The target is a DUF3783 domain-containing protein from Oscillospiraceae.

Target sequence: MFMSRKLLLFGFEELPTILAAAAAAGPFGAEVVPVARQDYNKPLAVLAGLDDDPGTVLPFNGGPLGGRMVVLCGLEDQVDRLLPALSQAGIGRDCLKAVLTPHNRTWTAVKLYQELLREHQAMNGR

Starting nanobody, numbered sequentially along the chain: QVQLQESGGGLVQAGGSLRLSCAASGSVTNIAAMGWYRQAPGKQREFVAISSSTVNILAGSVKGRFTISRDNAKNTVYLQMNSLEPEDTAVYYCNVYQDGKSYWGQGTQVTVSA

Predicted structure:
């Protein structure tokens, strides 16, 4: 199975923030993929292009996640270098970050964000 | 200061194509990026595409169907929309980023009928 390097962007709605993510991802050979809110209920693997979209999921019509999130696809061996690069580009602790894994590949963006938010709050504010 | 003139919208049947244009004029100095957003009835405005001097980026939902290009001599950005679907129906807004500021067009309607 070929794994292309991708950075899925959730909640990135301003041109400069999207460009900053692309600039940080470029040296790692990673493509940025801004994800529209209507797709927040699709499996992460579909959004990453690893699985076909069967077309049976109705568009998401809920609200925003509440913050920004990025999902690293095919970048497991680069996390220690990529996270500082994202932080230098202004994508720091206010943005939740995850790696696409066999465990979470069927999750939706909404589910992943809620789990990351819970973990983030537990680590920072007991 | 920066004026944006959008054109190319209209009514098209599903599977069809449209090409949107947006020309920037007025106090144009050094445009960092030009792009497109869209807003469907009852929904929030969403990112569609951006072109800078180094990169073109499309939203995942339109990748493979839409392409973005620029004519820097004319300060004009184009959005080529192919394989249009009813879900692409929206007002499409041009957005230009220059000198730390965003400028918005008034929008052009794209309607895709079944």
């Amino acid at each position: 199975m070929f794994m292309s390097r991708k950075l899925l962007l959730f909640g990135f709605e301003e041109l400069p923030t999207i460009l900053a993510a692309a600039a940080a991802a470029g040296p790692f050979g990673a493509e940025v993929v801004p994800v529209a809110r209507q797709d927040y209920n699709k499996p992460l693997a579909v959004l990453a292009g690893l699985d076909d979209d069967p077309g049976t999921v109705l568009p998401f019509n809920g609200g925003p996640l509440g913050g920004r999130m990025v999902v690293l696809c095919g970048l497991e061996d680069q996390v220690d270098r990529l996270l500082p690069a994202l932080s230098q580009a202004g994508i720091g602790r206010d943005c939740l970050k995850a790696v696409l894994t066999p465990h979470n590949r069927t999750w939706t963006a909404v589910k992943l964000y809620q789990e990351l938010l819970r973990e983030h709050q537990a680590m920072n504010g007991r | 200061q920066v004026q944006l003139q959008e054109s190319g919208g209209g009514l098209v049947q599903a599977g069809g194509s449209l090409r949107l244009s947006c020309a920037a004029s007025g106090s144009v100095t050094n445009i960092a990026a030009m792009g497109w957003y869209r807003q469907a009835p009852g929904k929030q405005r969403e990112f569609v595409a951006i072109s800078s001097s180094t990169v073109n980026i499309l939203a995942g939902s339109v990748k493979g169907r839409f392409t973005i290009s620029r004519d820097n001599a004319k300060n004009t950005v184009y959005l080529q929309m192919n394989s249009l679907e009813p879900e692409d129906t929206a007002v499409y807004y041009c957005n230009v980023y220059q000198d730390g500021k965003s400028y918005w067009g008034q929008g052009t309607q794209v309607t895709v009928s079944a």

All structures and effects on binding are computed predictions, not measurements.

Mutant 1 carries N95D+Y97G in the binder's CDR3, where N95 rests against target L15 and Y97 against target P16. It is predicted to impair binding severely. No reliable complex emerges, so the cause is uncertain, but losing a ring beside proline and placing a charge beside leucine could both be costly.

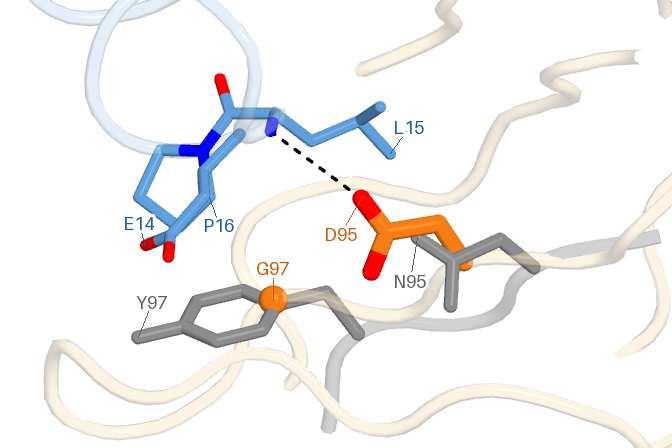
N95D+Y97G near target E14, L15 and P16, with old side chains in gray, new ones in orange and target residues in blue. Throughout, dashed lines are the polar contacts of just the one model drawn; the text goes by what most predictions agree on, which may be fewer bonds.

Mutant 2, S53A, alters a CDR2 serine that has no consistent target contact. Predicted binding is essentially unchanged, and the parent sequence stays. Alanine makes no lasting contact either, which probably explains the tolerance.

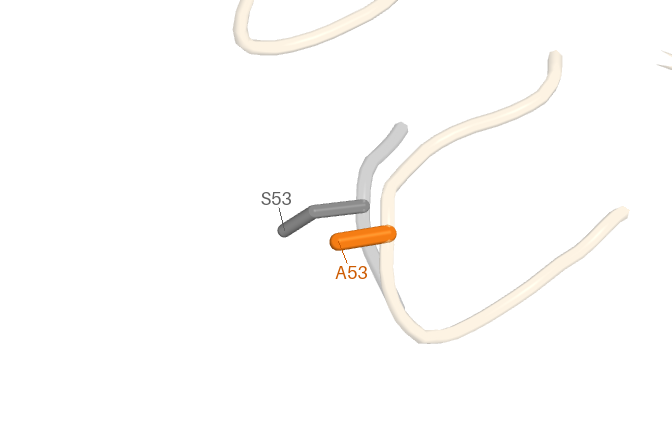
S53A, with no target residue close enough to draw.

Mutant 3 combines V55W+L58M+A59W in CDR2, where V55 grazes target L19, and L58 and A59 graze target P34. A large impairment of binding is predicted. The binder cannot be placed reliably; the tryptophans may be too bulky, although no single substitution can be blamed.

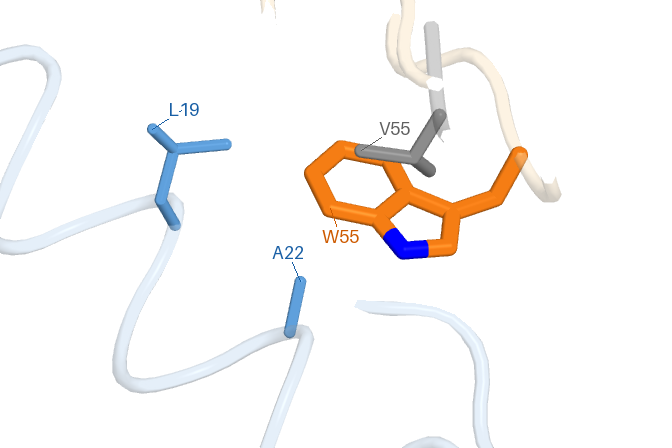
V55W near target L19 and A22.

Mutant 4 is S53A+A59L+Y97F. Binder S53 has no regular partner, A59 lightly touches target P34, and Y97 lies against target P16. The combination is predicted to improve binding and becomes the parent sequence. L59 now spans target P34, V35 and A36, F97 keeps the proline contact, and A53 remains free, while binder Q44 stops packing against target R37. Leucine's longer nonpolar reach is a plausible source of the gain, though it is not tested alone.

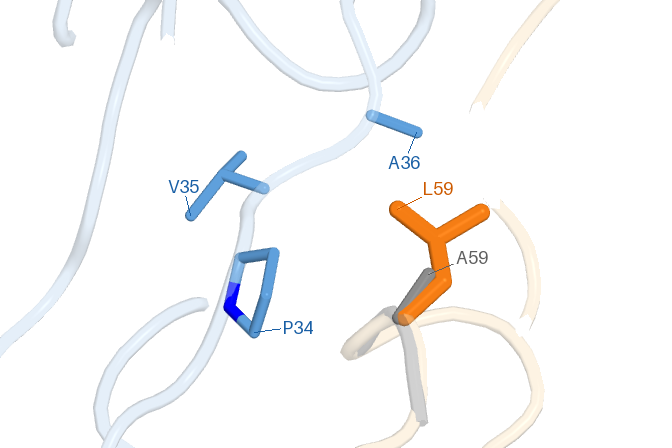
A59L with target P34, V35 and A36.

Mutant 5, S52L+N95D+F97M, replaces residues that contact target L19, L15 and P16, respectively. Modelled binding is greatly impaired. L52 retains its partner, D95 only brushes target L15, M97 shifts from target P16 to L15, and binder I50 loses target L19. Poorer coverage of this nonpolar patch, perhaps compounded by the new charge, may be responsible.

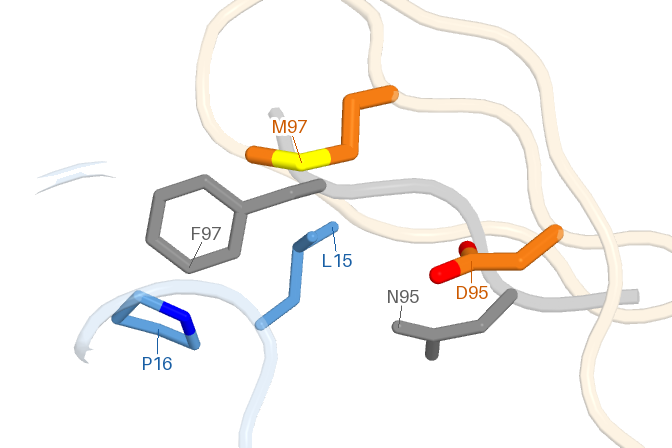
F97M and N95D with target L15 and P16.

Mutant 6 introduces I50Y+L59I, where I50 lies across target L15 and L19 and L59 covers target P34, V35 and A36. The pair is predicted to impair binding sharply. Y50 loses target L19 and I59 loses target P34, while binder S52 and N95 also lose their packing. The rigid ring and the β-branched isoleucine may each fit less well, despite offering nonpolar surface.

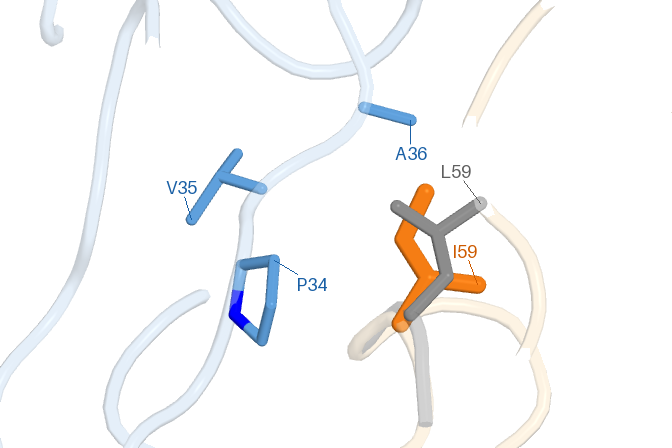
L59I with target P34, V35 and A36.

Mutant 7, I31L, changes a CDR1 residue without a stable target contact. It is predicted to improve binding and is adopted as the parent sequence. L31 still makes no such contact, but binder F97 gains target L15, Y37 stops packing against that leucine, and I50 and S52 loosen from target L19. Binder K63 also approaches the like-charged target K6. These mixed changes do not explain the gain, which may be indirect.

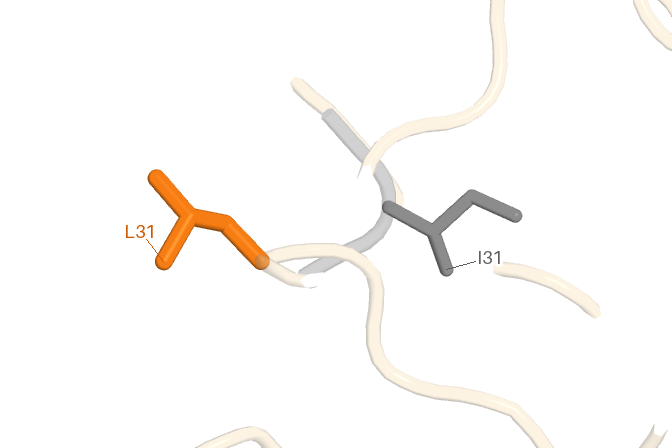
I31L, with the old binder laid onto the new pose and no target residue near enough to draw.

Mutant 8 carries L58Q at a position that only skims target P34. The substitution is predicted to impair binding. Glutamine skims the same proline, so the contacts offer no explanation.

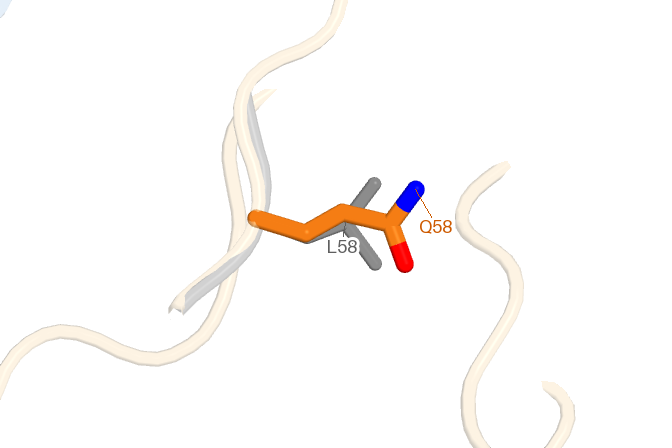
L58Q, with no target residue within drawing range.

Mutant 9 is S52D+I57L; S52 now grazes target L19, and I57 sits against target I18 and P34. Predicted binding is strongly impaired. L57 keeps both partners and adds target V32, D52 still grazes target L19, and binder K63 moves away from target K6. None of this looks harmful in itself, but a carboxylate beside leucine may be unfavorable.

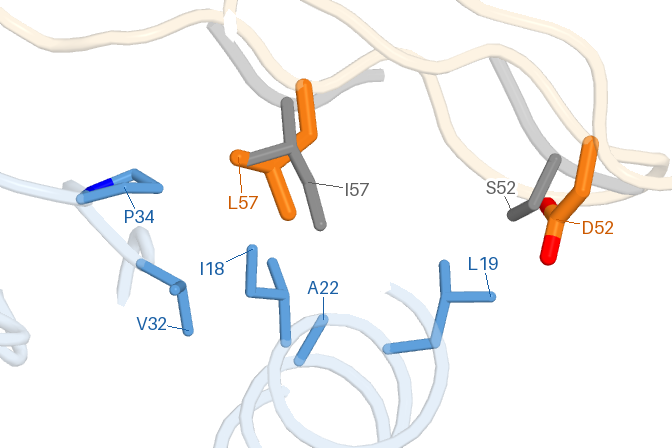
I57L and S52D with target I18, L19, A22, V32 and P34.

Mutant 10 introduces G35A+I50M, where G35 in CDR1 has no persistent contact and I50 touches target L15. The model predicts improved binding, and both substitutions enter the parent sequence. A35 meets target L15, and M50 bridges target L15 and L19. Binder A33 also gains target L19, and binder L59 regains target V35. The added methyl group and flexible methionine probably fill space around the two helical leucines, though their contributions are not separated.

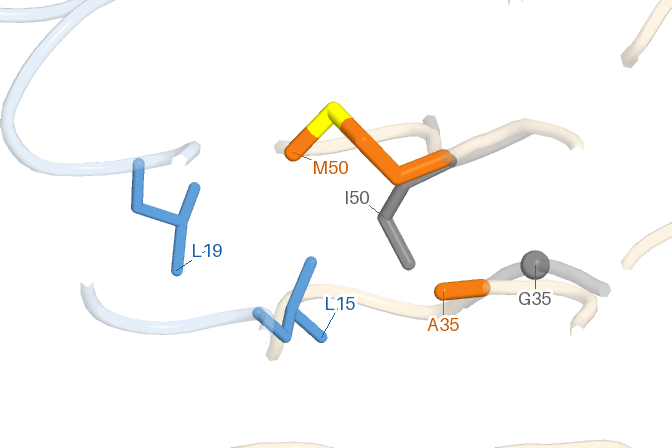
I50M and G35A with target L15 and L19.

Mutant 11, F97Y, adds a hydroxyl to the ring that contacts target L15, P16 and L19. Predicted binding is about the same, and the parent sequence is retained. Tyrosine keeps these partners, suggesting that the hydroxyl adds little.

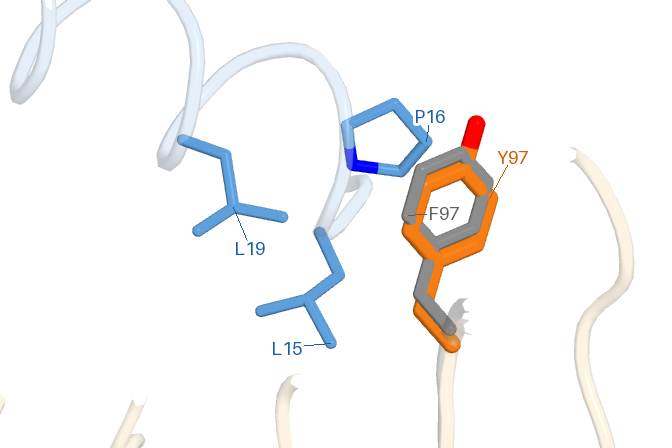
F97Y with target L15, P16 and L19.

Mutant 12 carries N95D alone, at a residue that by now only brushes target L15. It is predicted to be neutral and is not carried forward. D95 makes the same marginal contact. The charge thus appears tolerable here, although it could have mattered in mutants 1 and 5, whose parent sequences packed N95 more closely.

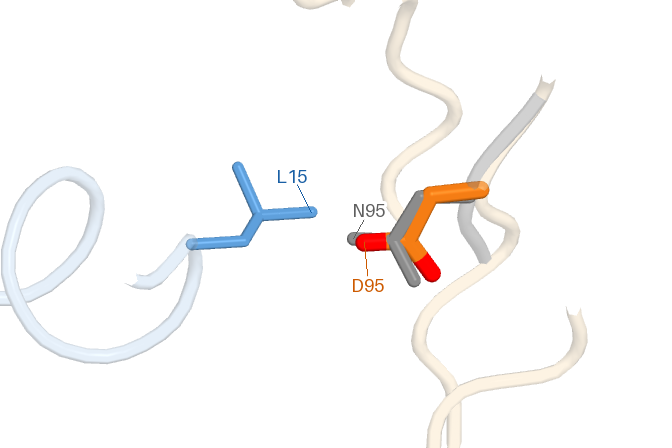
N95D beside target L15.

Mutant 13, F97V, replaces the ring lying against target L15, P16 and L19. Modelled binding hardly changes, and F97 stays. Valine loses target L19 but holds the other partners, which apparently suffices.

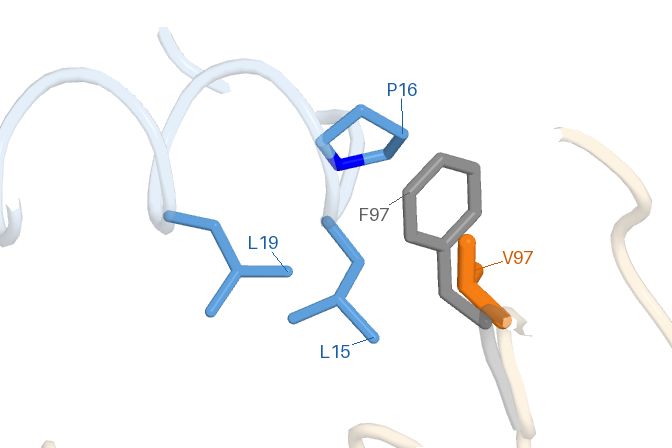
F97V with target L15, P16 and L19.

Mutant 14 combines A33L+L59W, where A33 contacts target L19 and L59 rests along target P34, V35 and A36. It is predicted to impair binding severely. No dependable bound arrangement is found, and either larger side chain might crowd the interface. Mutant 3 also contains W59, but neither mutant isolates it.

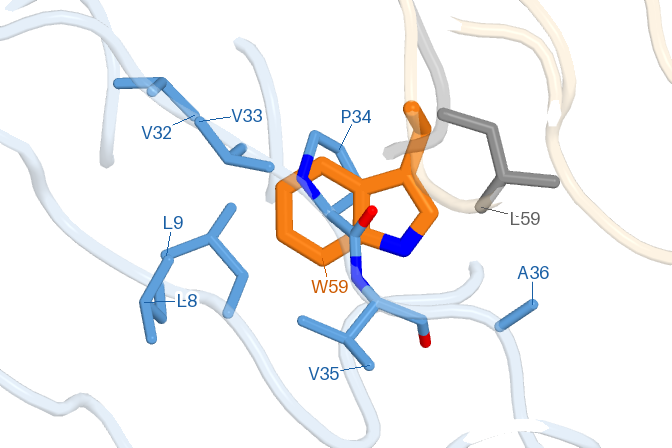
L59W laid onto the earlier design's pose, with target L8, L9 and V32 through A36.

Mutant 15, M50D, replaces the methionine bridging target L15 and L19. Binding is predicted to be heavily impaired. The model cannot settle on a complex, probably because aspartate both removes nonpolar packing and brings a charge against the leucines.

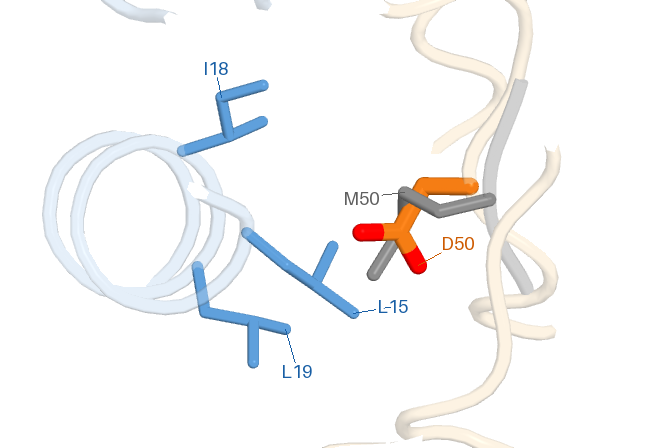
M50D laid onto the earlier design's pose, with target L15, I18 and L19.

Mutant 16, L58I, changes the leucine that skims target P34. No appreciable effect on binding is predicted, and L58 is kept. Isoleucine makes the same faint contact. Set beside L58Q, this suggests a preference for a nonpolar residue, perhaps to support the binder's own structure.

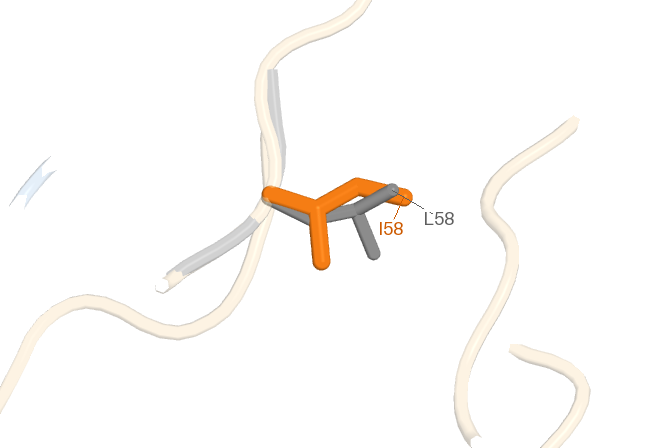
L58I, with no target residue close enough to show.

Mutant 17 carries F97L, again replacing the ring against target L15, P16 and L19. Predicted binding is comparable, leaving the parent sequence in place. Like valine, leucine retains target L15 and P16, so an aromatic ring seems dispensable in this background.

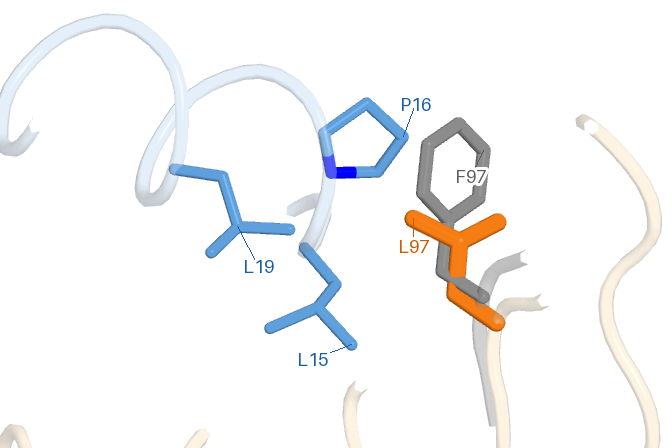
F97L with target L15, P16 and L19.

The best design is mutant 10, which carries I31L+G35A+I50M+S53A+A59L+Y97F relative to the start. Its complex is modelled with confidence, and its predicted binding is greatly improved over that of the starting nanobody.

Final sequence: QVQLQESGGGLVQAGGSLRLSCAASGSVTNLAAMAWYRQAPGKQREFVAMSSATVNILLGSVKGRFTISRDNAKNTVYLQMNSLEPEDTAVYYCNVFQDGKSYWGQGTQVTVSA

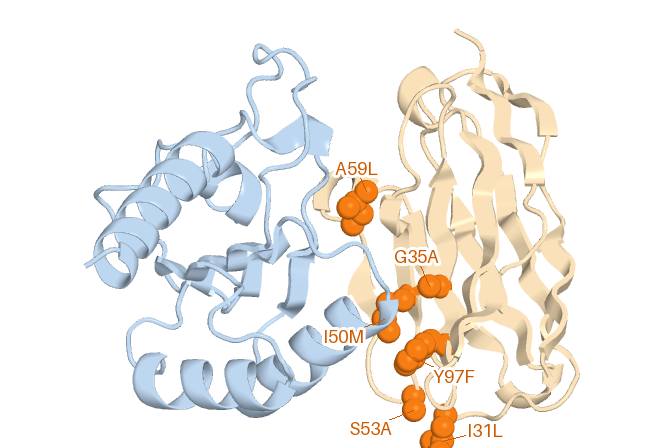
The final complex, with the target in pale blue, the binder in pale orange and side chains that differ from the start as orange spheres.

The predictions favor well-fitted nonpolar side chains on two target surfaces. On the helix bearing target L15, P16 and L19, they favor small alanines at binder positions 33 and 35, a flexible methionine at 50, and phenylalanine, tyrosine, valine or leucine at 97. Around target I18, V32 and P34 through A36, the interface is carried by binder F47, I57 and L59. Leucine at binder position 31 and leucine or isoleucine at 58 are also preferred, despite little or no direct contact.

Polar framework contacts, never tested by substitution, complete the modelled interface. Binder Y37 hydrogen-bonds to the backbone of target E13 and L15, binder Q44 to target R37, and the backbone of binder G60 to that of target P34, while binder K63 forms a salt bridge with target E31.

The predictions argue against aspartate at binder position 50 and glutamine at 58. Other choices to treat cautiously, seen only in combinations, are leucine at 33, tyrosine at 50, leucine or aspartate at 52, leucine at 57, tryptophan at 55 or 59, isoleucine at 59, and glycine or methionine at 97. The target appears to reward nonpolar side chains of matching shape more than added bulk.